Antibody Fv designs against a Caproicibacterium Hpt domain

The target is an Hpt domain-containing protein from Caproicibacterium, possibly just one domain of it. The site is a mostly helical face near its C-terminus. All structures and changes in binding here are predictions, not measurements.

Target sequence: MSKLTDLLNVYGADTIPTMERFLQDEEMYLDCLLSFSKDEGFQKLEAALQEKNFSAAFDDAHMLKGVAANLGLTPLYKTICVLVEALRTHDYANCDQQLHDIKIEKVRMEKIILQ

Starting Fv: VH: EVQLVQSGPELKKPGASVKVSCKASGYTFTSSIINWVRQAPGQGLEWMGWINTYTGRPTYADDFKGRFVFSLDTSVSTAYLQISSLKAEDTAVYYCERFDRNFNWGQGTLVTVSS VL: DIQVTQSPSSLSASVGDRVTITCITSTDIFPLLNWYQQKPGKVPKLLISGSTYLQPGVPSRFSGSGSGTDFTLTISSLQPEDVATYYCLQVTALPSTFGQGTKVEIK

This is the structural model for those sequences.
């Protein structure tokens, strides 16, 4: 229907339920998405993992997960879920790869949707 | 496996045109972006721009706005770079590259422009 | 556009030396900066993506670090097979931008 929903579908977003949640207000959705893309939580998460502060990393990742879910950003959401679950179970062996996947899906979302 | 296979080398005269192809396989072609990169002999890598493979919308770096045209044929999962009014300075290897977790590159296409 | 300044443009070191290559961006970036190795006549090979993530199959003597504007590639113990030209690429913003390259040679 709209250019935004086409771009969301290309990214792999959960477009229909998300736009229902946002009352089809595409301007509000884009404002929220732009704010999320600039969210300091991504930088905080990376810093926490580098410092091996896994409690802070869990809090940061868990918050980002919630926002990604609300924005329907399924590919990014799934990468954050992997890290959140690993942190919850104290499995820190793959945090570098898990953070890398998060960073890639964040930037891929920005390039596809926000250009 | 993601693969980007480019067309073979080209020898052209100044003023001619060339069309380089980049055939993708191993993923959904319209779900990503394709970057184009140039490397003149003995020189560094130079980003030319990218194309959104779903919308077909190209974005060009400032130095490549003009004679350089990115296009697609989604029916054969192929991106194209067309260079018109060829100049000797267009002699280079041209690469396509997919933005993904592995940053897959084509093998390169040498375009030689000489009298 | 984000400018990327890579240094040095070339270096010569002995086998076993620690080698450091630096890329500085004109503004702070979300740290998605890649490092590539290119040998003559070959396609660039990705060594490190996202500033710090070592690609599978790349020797552990390679490492990446940095944030904000300052990013580094380190080779902890230079080997003969590391003779190549190294490039950084910032992939955070459009247009993406390459560093100028660093040619690494053995003394």
């Amino acid at each position: 229907m709209s250019k935004l929903t086409d771009l969301l579908n290309v990214y792999g977003a959960d477009t229909i339920p998300t736009m229902e949640r946002f009352l089809q207000d595409e301007e509000m959705y884009l404002d929220c998405l732009l704010s999320f893309s600039k969210d300091e939580g991504f930088q905080k998460l990376e810093a926490a993992l580098q410092e091996k502060n896994f409690s802070a990393a869990f809090d940061d990742a868990h918050m980002l997960k919630g926002v990604a879910a609300n924005l329907g950003l399924t590919p990014l959401y799934k990468t954050i879920c992997v890290l959140v679950e690993a942190l919850r179970t104290h499995d820190y062996a793959n945090c570098d790869q898990q953070l890398h996947d998060i960073k890639i899906e964040k930037v891929r979302m920005e390039k596809i949707i926000l250009q | 496996e993601v693969q980007l296979v480019q067309s073979g080398p080209e020898l052209k005269k100044p003023g001619a045109s060339v069309k380089v192809s980049c055939k993708a396989s191993g993923y959904t072609f319209t779900s990503s972006i394709i970057n184009w990169v140039r490397q003149a002999p003995g020189q560094g890598l130079e980003w030319m721009g990218w194309i959104n493979t779903y919308t077909g919308r190209p974005t060009y770096a400032d130095d490549f706005k003009g004679r350089f045209v990115f296009s697609l044929d989604t029916s054969v999962s192929t991106a194209y770079l067309q260079i018109s009014s060829l100049k000797a300075e267009d002699t280079a290897v041209y690469y396509c590259e997919r933005f993904d977790r592995n940053f897959n590159w084509g093998q390169g296409t040498l375009v030689t422009v000489s009298s | 556009d984000i400018q990327v300044t890579q240094s040095p443009s070339s270096l010569s070191a002995s086998v076993g030396d620690r080698v450091t290559i630096t890329c500085i961006t004109s503004t702070d970036i979300f740290p998605l900066l890649n490092w590539y190795q290119q040998k003559p006549g070959k396609v660039p090979k990705l060594l490190i993506s996202g500033s710090t993530y070592l690609q599978p199959g790349v020797p552990s003597r390679f490492s990446g670090s940095g944030s904000g504007t300052d990013f580094t590639l380190t080779i902890s113990s230079l080997q003969p097979e590391d003779v190549a030209t190294y490039y950084c690429l910032q992939v955070t913003a459009l247009p993406s931008t390459f560093g100028q390259g660093t040619k690494v040679e053995i003394k």

Numbering is sequential along each chain. H: and L: mark the binder's heavy and light chains, and unprefixed residues belong to the target. The site pairs hydrophobic I104 and V107 with charged D101, K103, R108 and K111. Each design is compared with the baseline, the best so far, initially the starting Fv.

Design 1. Bottom line on H:R101S + L:V91I: much poorer predicted binding. In the baseline, H:R101 in CDR-H3 forms a salt bridge with D101 and lies against I104, while the L:V91 backbone in CDR-L3 hydrogen-bonds to K111. The variant has no reliable pose. Losing the salt bridge may matter, but neither replacement is isolated.

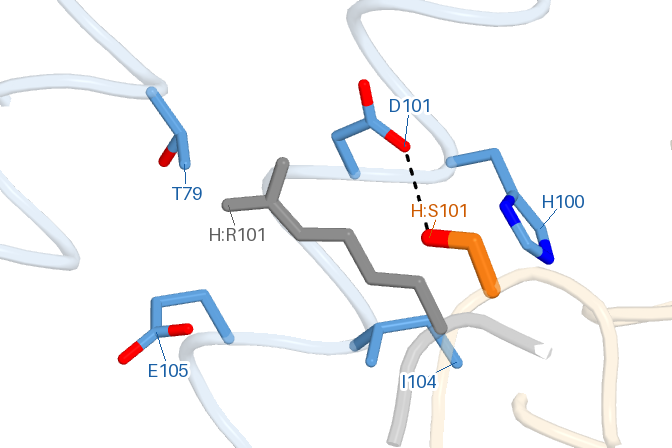
H:R101S near D101, I104 and E105, with the old side chain gray, the new one orange and target residues blue. Throughout, dashed lines are the polar contacts of just the one model drawn; a bond that most other predictions lack is treated as absent in the text.

Design 2. By the model's reckoning, the L:V91E + L:L94F variant is a far stronger binder than the baseline. Both CDR-L3 positions loosen their hold on K111: L:E91 loses the backbone hydrogen bond, and L:F94 lacks the leucine's steady packing. Elsewhere, L:D28 and L:F30 reach Q43, while the L:F30 contact with V107 and the L:G50 bond to K103 disappear. These contacts do not readily explain the gain. This becomes the baseline.

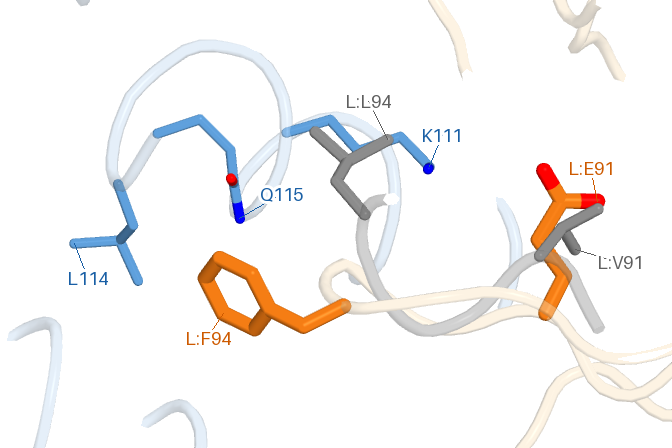
L:V91E + L:L94F beside K111, L114 and Q115.

Design 3. H:S32A + H:T53S + H:R101S + L:S96D makes predicted binding stronger. The pose shifts. L:D96 in CDR-L3 gains a salt bridge with K111, H:A32 in CDR-H1 newly packs against I112, and L:G50 regains its bond to K103. Position H:53 stays out of contact, and H:S101 gives up the arginine's salt bridges with D101 and E105, which are therefore dispensable here. The new charge pair and nonpolar contact plausibly compensate. All four replacements carry forward.

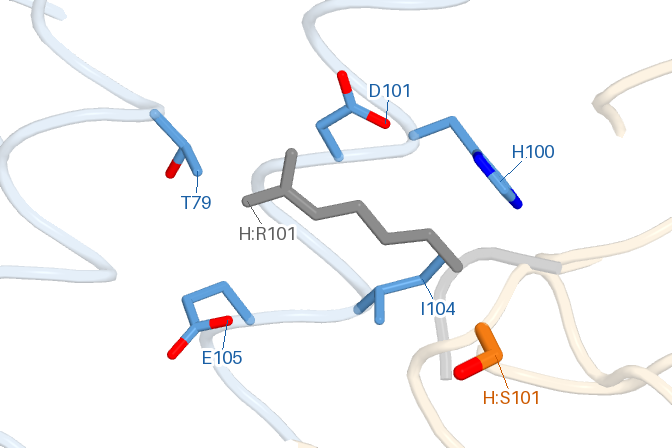
H:R101S near H100, D101, I104 and E105.

Design 4. If L:I29D + L:E91I is introduced, binding is predicted to improve. Position L:29 in CDR-L1 has no steady contact either way. L:I91 keeps a bond to K111 that L:E91 makes in the baseline through its backbone, which needs no acidic side chain. L:F30 trades F42, K103 and K106 for Q43, and L:L32 settles against K103, so the benefit may be indirect. This is the new baseline, and it includes both replacements from design 1, showing how much context matters.

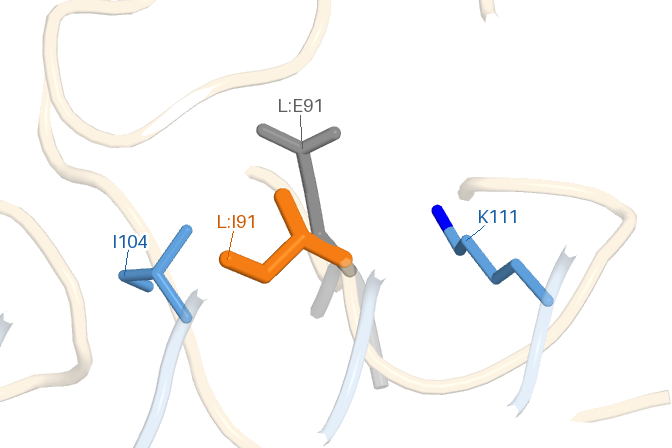
L:E91I beside I104 and K111.

Design 5. Bottom line on H:Y54G + L:S49N: much poorer predicted binding. Glycine removes the CDR-H2 ring covering V10, while asparagine at framework position L:49 keeps serine's hydrogen bond and packing with H100. The pose shifts, and CDR-L3 loses backbone bonds to K111 and Q115. Either the missing ring or the larger amide could be responsible.

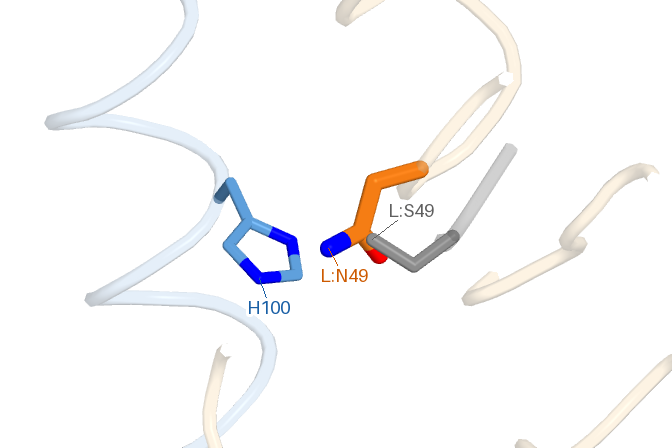
L:S49N beside the target's H100.

Design 6. By the model's reckoning, the H:A32D + H:N52T + H:F99M + L:G50W variant binds far more weakly than the baseline. No dependable pose emerges. The replacements put a charge where H:A32 meets I112, remove the H:F99 ring from V107, R108 and K111, and add bulk where the L:G50 backbone bonds to K103. Any of these could hurt, whereas H:N52 only grazes V10.

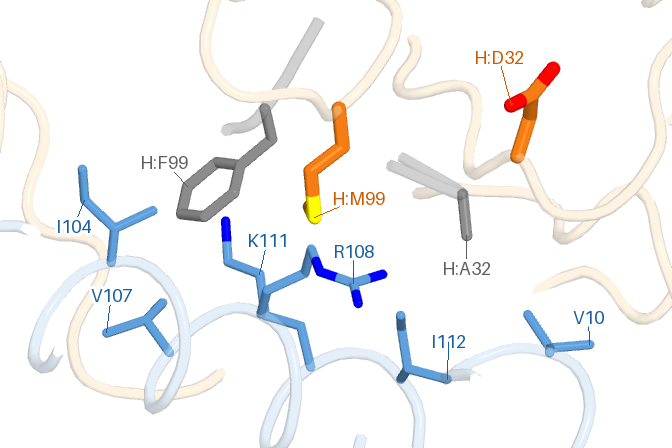
H:F99M + H:A32D near V107, R108, K111 and I112.

Design 7. H:Y54W + H:F103L makes predicted binding much weaker. Tryptophan still covers V10, but leucine in CDR-H3 loses the phenylalanine's contact with I104. That lost hydrophobic packing is the likelier cause, though the pair is not separated.

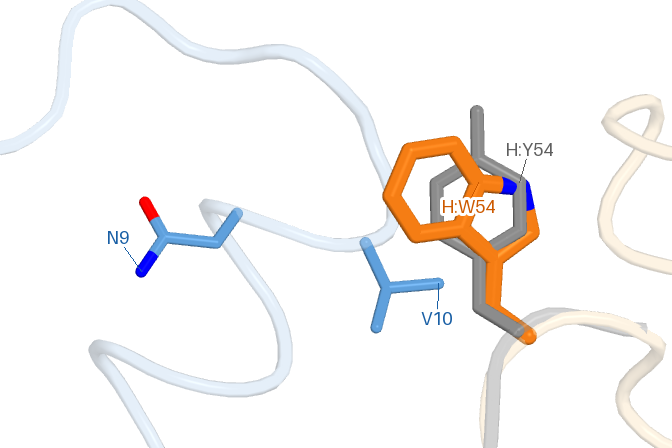
H:Y54W beside N9 and V10.

Design 8. If H:Y54W + H:F99L + L:I91L + L:F94W is introduced, binding is expected to weaken greatly. The pose shifts, with V10 still covered. H:L99 keeps K111 but loses V107 and R108, and L:L91 loses the backbone bond to K111. L:F94, which in the baseline packs against K111 and Q115 and bonds to Q115, gives way to a tryptophan with no steady contact. Shape appears to matter here beyond hydrophobicity.

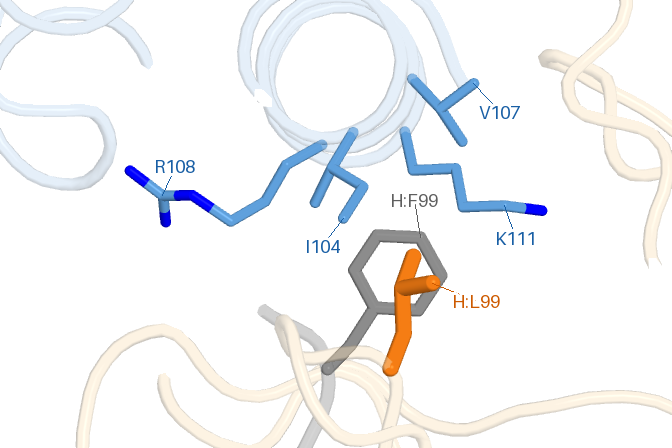
H:F99L among I104, V107, R108 and K111.

Design 9. Bottom line on H:D100M + L:L32W: much poorer predicted binding. In the baseline, H:D100 in CDR-H3 only brushes I104, and L:L32 in CDR-L1 rests against K103. The variant cannot be placed reliably. Tryptophan may crowd the helix, or the aspartate may help shape its own loop.

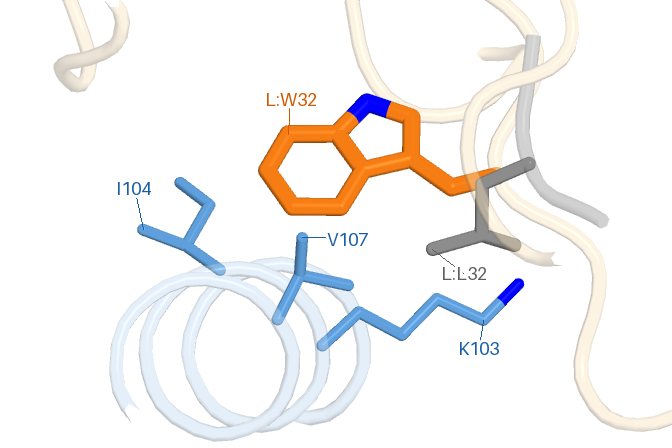
L:L32W near K103, I104 and V107.

Design 10. By the model's reckoning, the H:D100W + L:S49T variant is a far weaker binder than the baseline. Its pose is also uncertain. Threonine retains a hydroxyl but adds a methyl where L:S49 fits against the target's H100, and tryptophan adds considerable bulk near I104. Crowding is plausible at either position.

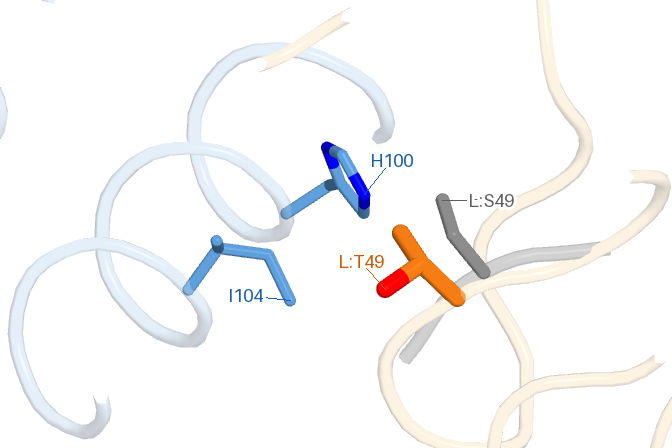
L:S49T near the target's H100 and I104, laid onto the baseline's pose.

Design 11. L:S49V + L:Y53W makes predicted binding much weaker. Valine lacks the hydroxyl that can hydrogen-bond to H100, and tryptophan enlarges the CDR-L2 ring lying across D96, Q97 and H100. With no trustworthy pose, a disturbed fit around the histidine is only an inference.

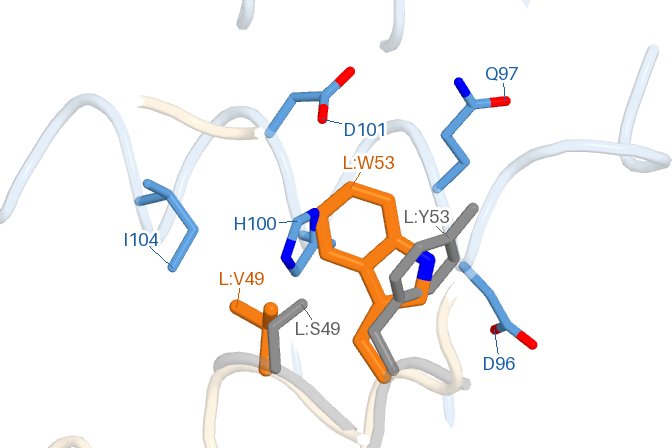
L:Y53W + L:S49V near D96, Q97 and H100, laid onto the baseline's pose.

Design 12. If H:Y54F + H:F103L is introduced, binding is predicted to weaken sharply. Phenylalanine maintains the V10 contact, but H:L103 again lets go of I104, and L:F94 no longer packs against Q115. Sharing H:F103L with design 7 strengthens the suspicion that I104 needs the aromatic ring.

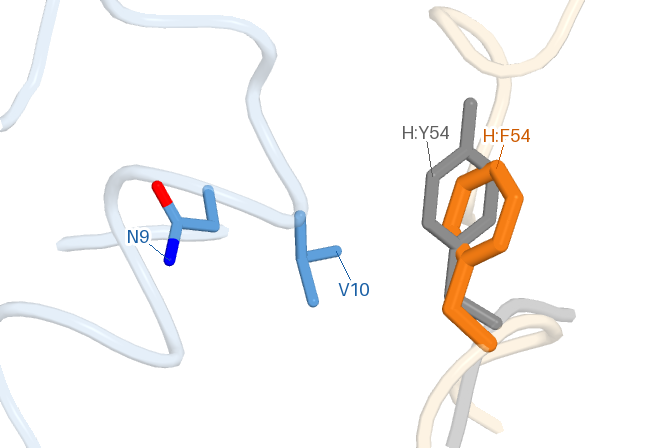
H:Y54F beside N9 and V10.

Design 13. Bottom line on H:A32Y + H:S101L: much poorer predicted binding. H:Y32 lies against R108 in place of alanine's contact with I112. H:L101 packs against D101 and I104, which serine only skims. Added contact is not necessarily useful: leucine may shield the D101 carboxylate from water without pairing its charge, and tyrosine may be too large to fit at I112.

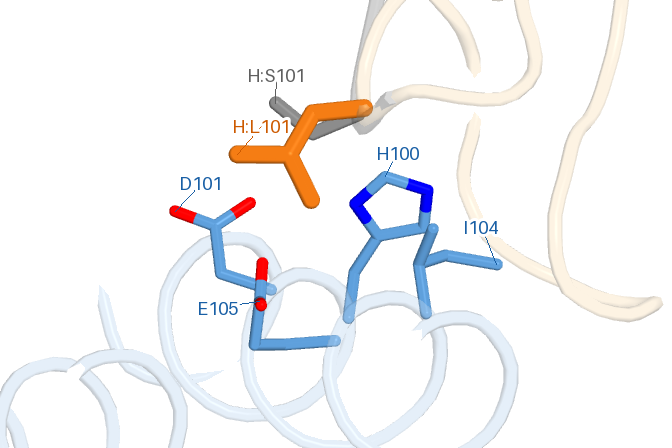
H:S101L near H100, D101, I104 and E105.

Design 14. By the model's reckoning, the H:F99Q + L:S49R variant binds far more weakly than the baseline. It finds no convincing pose. Glutamine offers less nonpolar surface than phenylalanine to V107 and the hydrocarbon stems of R108 and K111, while arginine may not fit serine's place against H100.

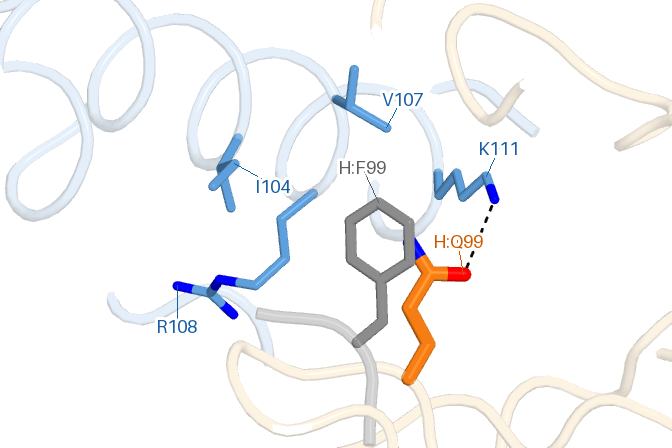
H:F99Q among I104, V107, R108 and K111.

Design 15. H:F103I + L:G50L + L:Y53I + L:A93Y makes predicted binding much weaker. The pose is unresolved. Isoleucines replace the rings on I104 and on D96, Q97 and H100. Bulk arrives at L:G50, next to K103, and at L:A93, which lightly touches K111 and Q115. Lost packing and crowding could both contribute.

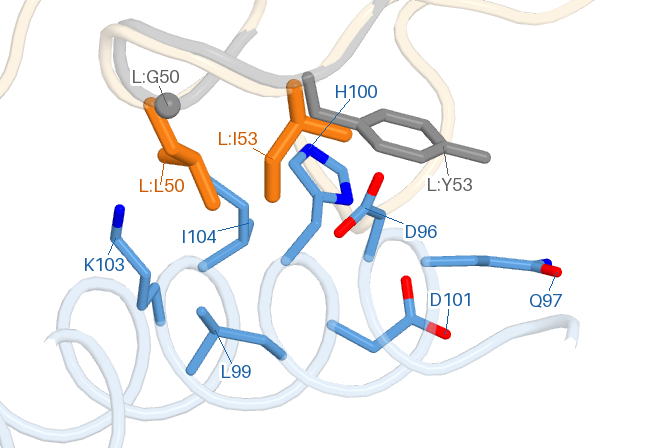
L:Y53I + L:G50L near D96, Q97, H100 and K103, laid onto the baseline's pose.

Design 16. If H:W50E + H:F103W is introduced, binding is expected to weaken greatly. Where H:W50 in CDR-H2 just grazes K111, glutamate forms a salt bridge with it and a hydrogen bond to Q115. However, H:W103 has no steady contact with I104, and backbone bonds from H:S31 to R108, L:I91 to K111 and L:T92 to Q115 vanish. These losses seem to outweigh the added charge pair.

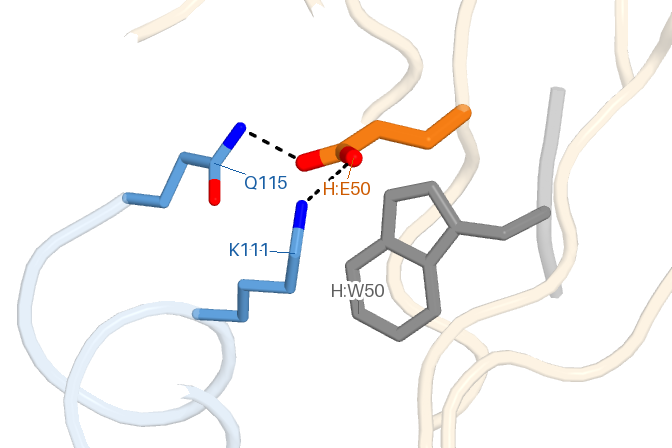
H:W50E beside K111 and Q115.

The best overall is design 4, which has a confidently modelled interface and is predicted to bind far better than the start. It carries H:S32A + H:T53S + H:R101S + L:I29D + L:V91I + L:L94F + L:S96D.

Final Fv: VH: EVQLVQSGPELKKPGASVKVSCKASGYTFTSAIINWVRQAPGQGLEWMGWINSYTGRPTYADDFKGRFVFSLDTSVSTAYLQISSLKAEDTAVYYCERFDSNFNWGQGTLVTVSS VL: DIQVTQSPSSLSASVGDRVTITCITSTDDFPLLNWYQQKPGKVPKLLISGSTYLQPGVPSRFSGSGSGTDFTLTISSLQPEDVATYYCLQITAFPDTFGQGTKVEIK

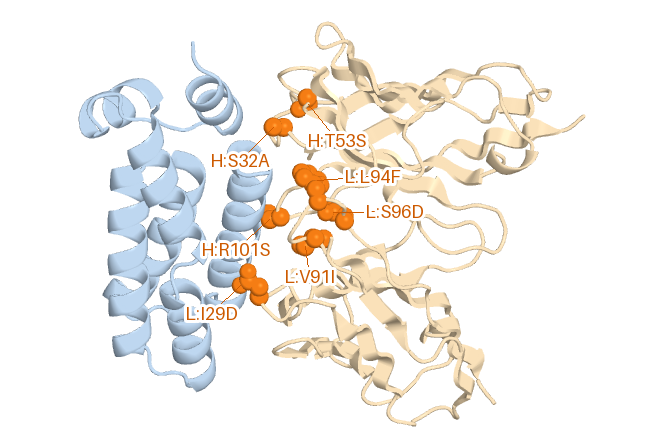
The final complex, with the target pale blue, the binder pale orange and side chains that differ from the start as orange spheres.

The predictions favor a binder that follows the target's last helix with closely fitted rings: H:F99 across V107, R108 and K111, H:F103 on I104, and L:Y53 over D96, Q97 and H100. H:Y54 covers V10 at the edge. K111 is the hub, meeting the acidic L:D96, the L:I91 backbone and the nonpolar H:I33 and L:F94, with CDR-L3 also holding Q115. Small residues appear to suit the close approaches: H:A32 at I112, L:G50 at K103 and the hydroxyl-bearing L:S49 at H100.

The predictions argue against enlarging those small residues, replacing H:F99 or H:F103 even with other hydrophobic side chains, or gaining a salt bridge at the expense of packing and backbone bonds. Every design that alters H:D100 also fares badly, despite its slight contact. Because replacements always come in groups, these preferences are inferences, and none is established for a single position alone.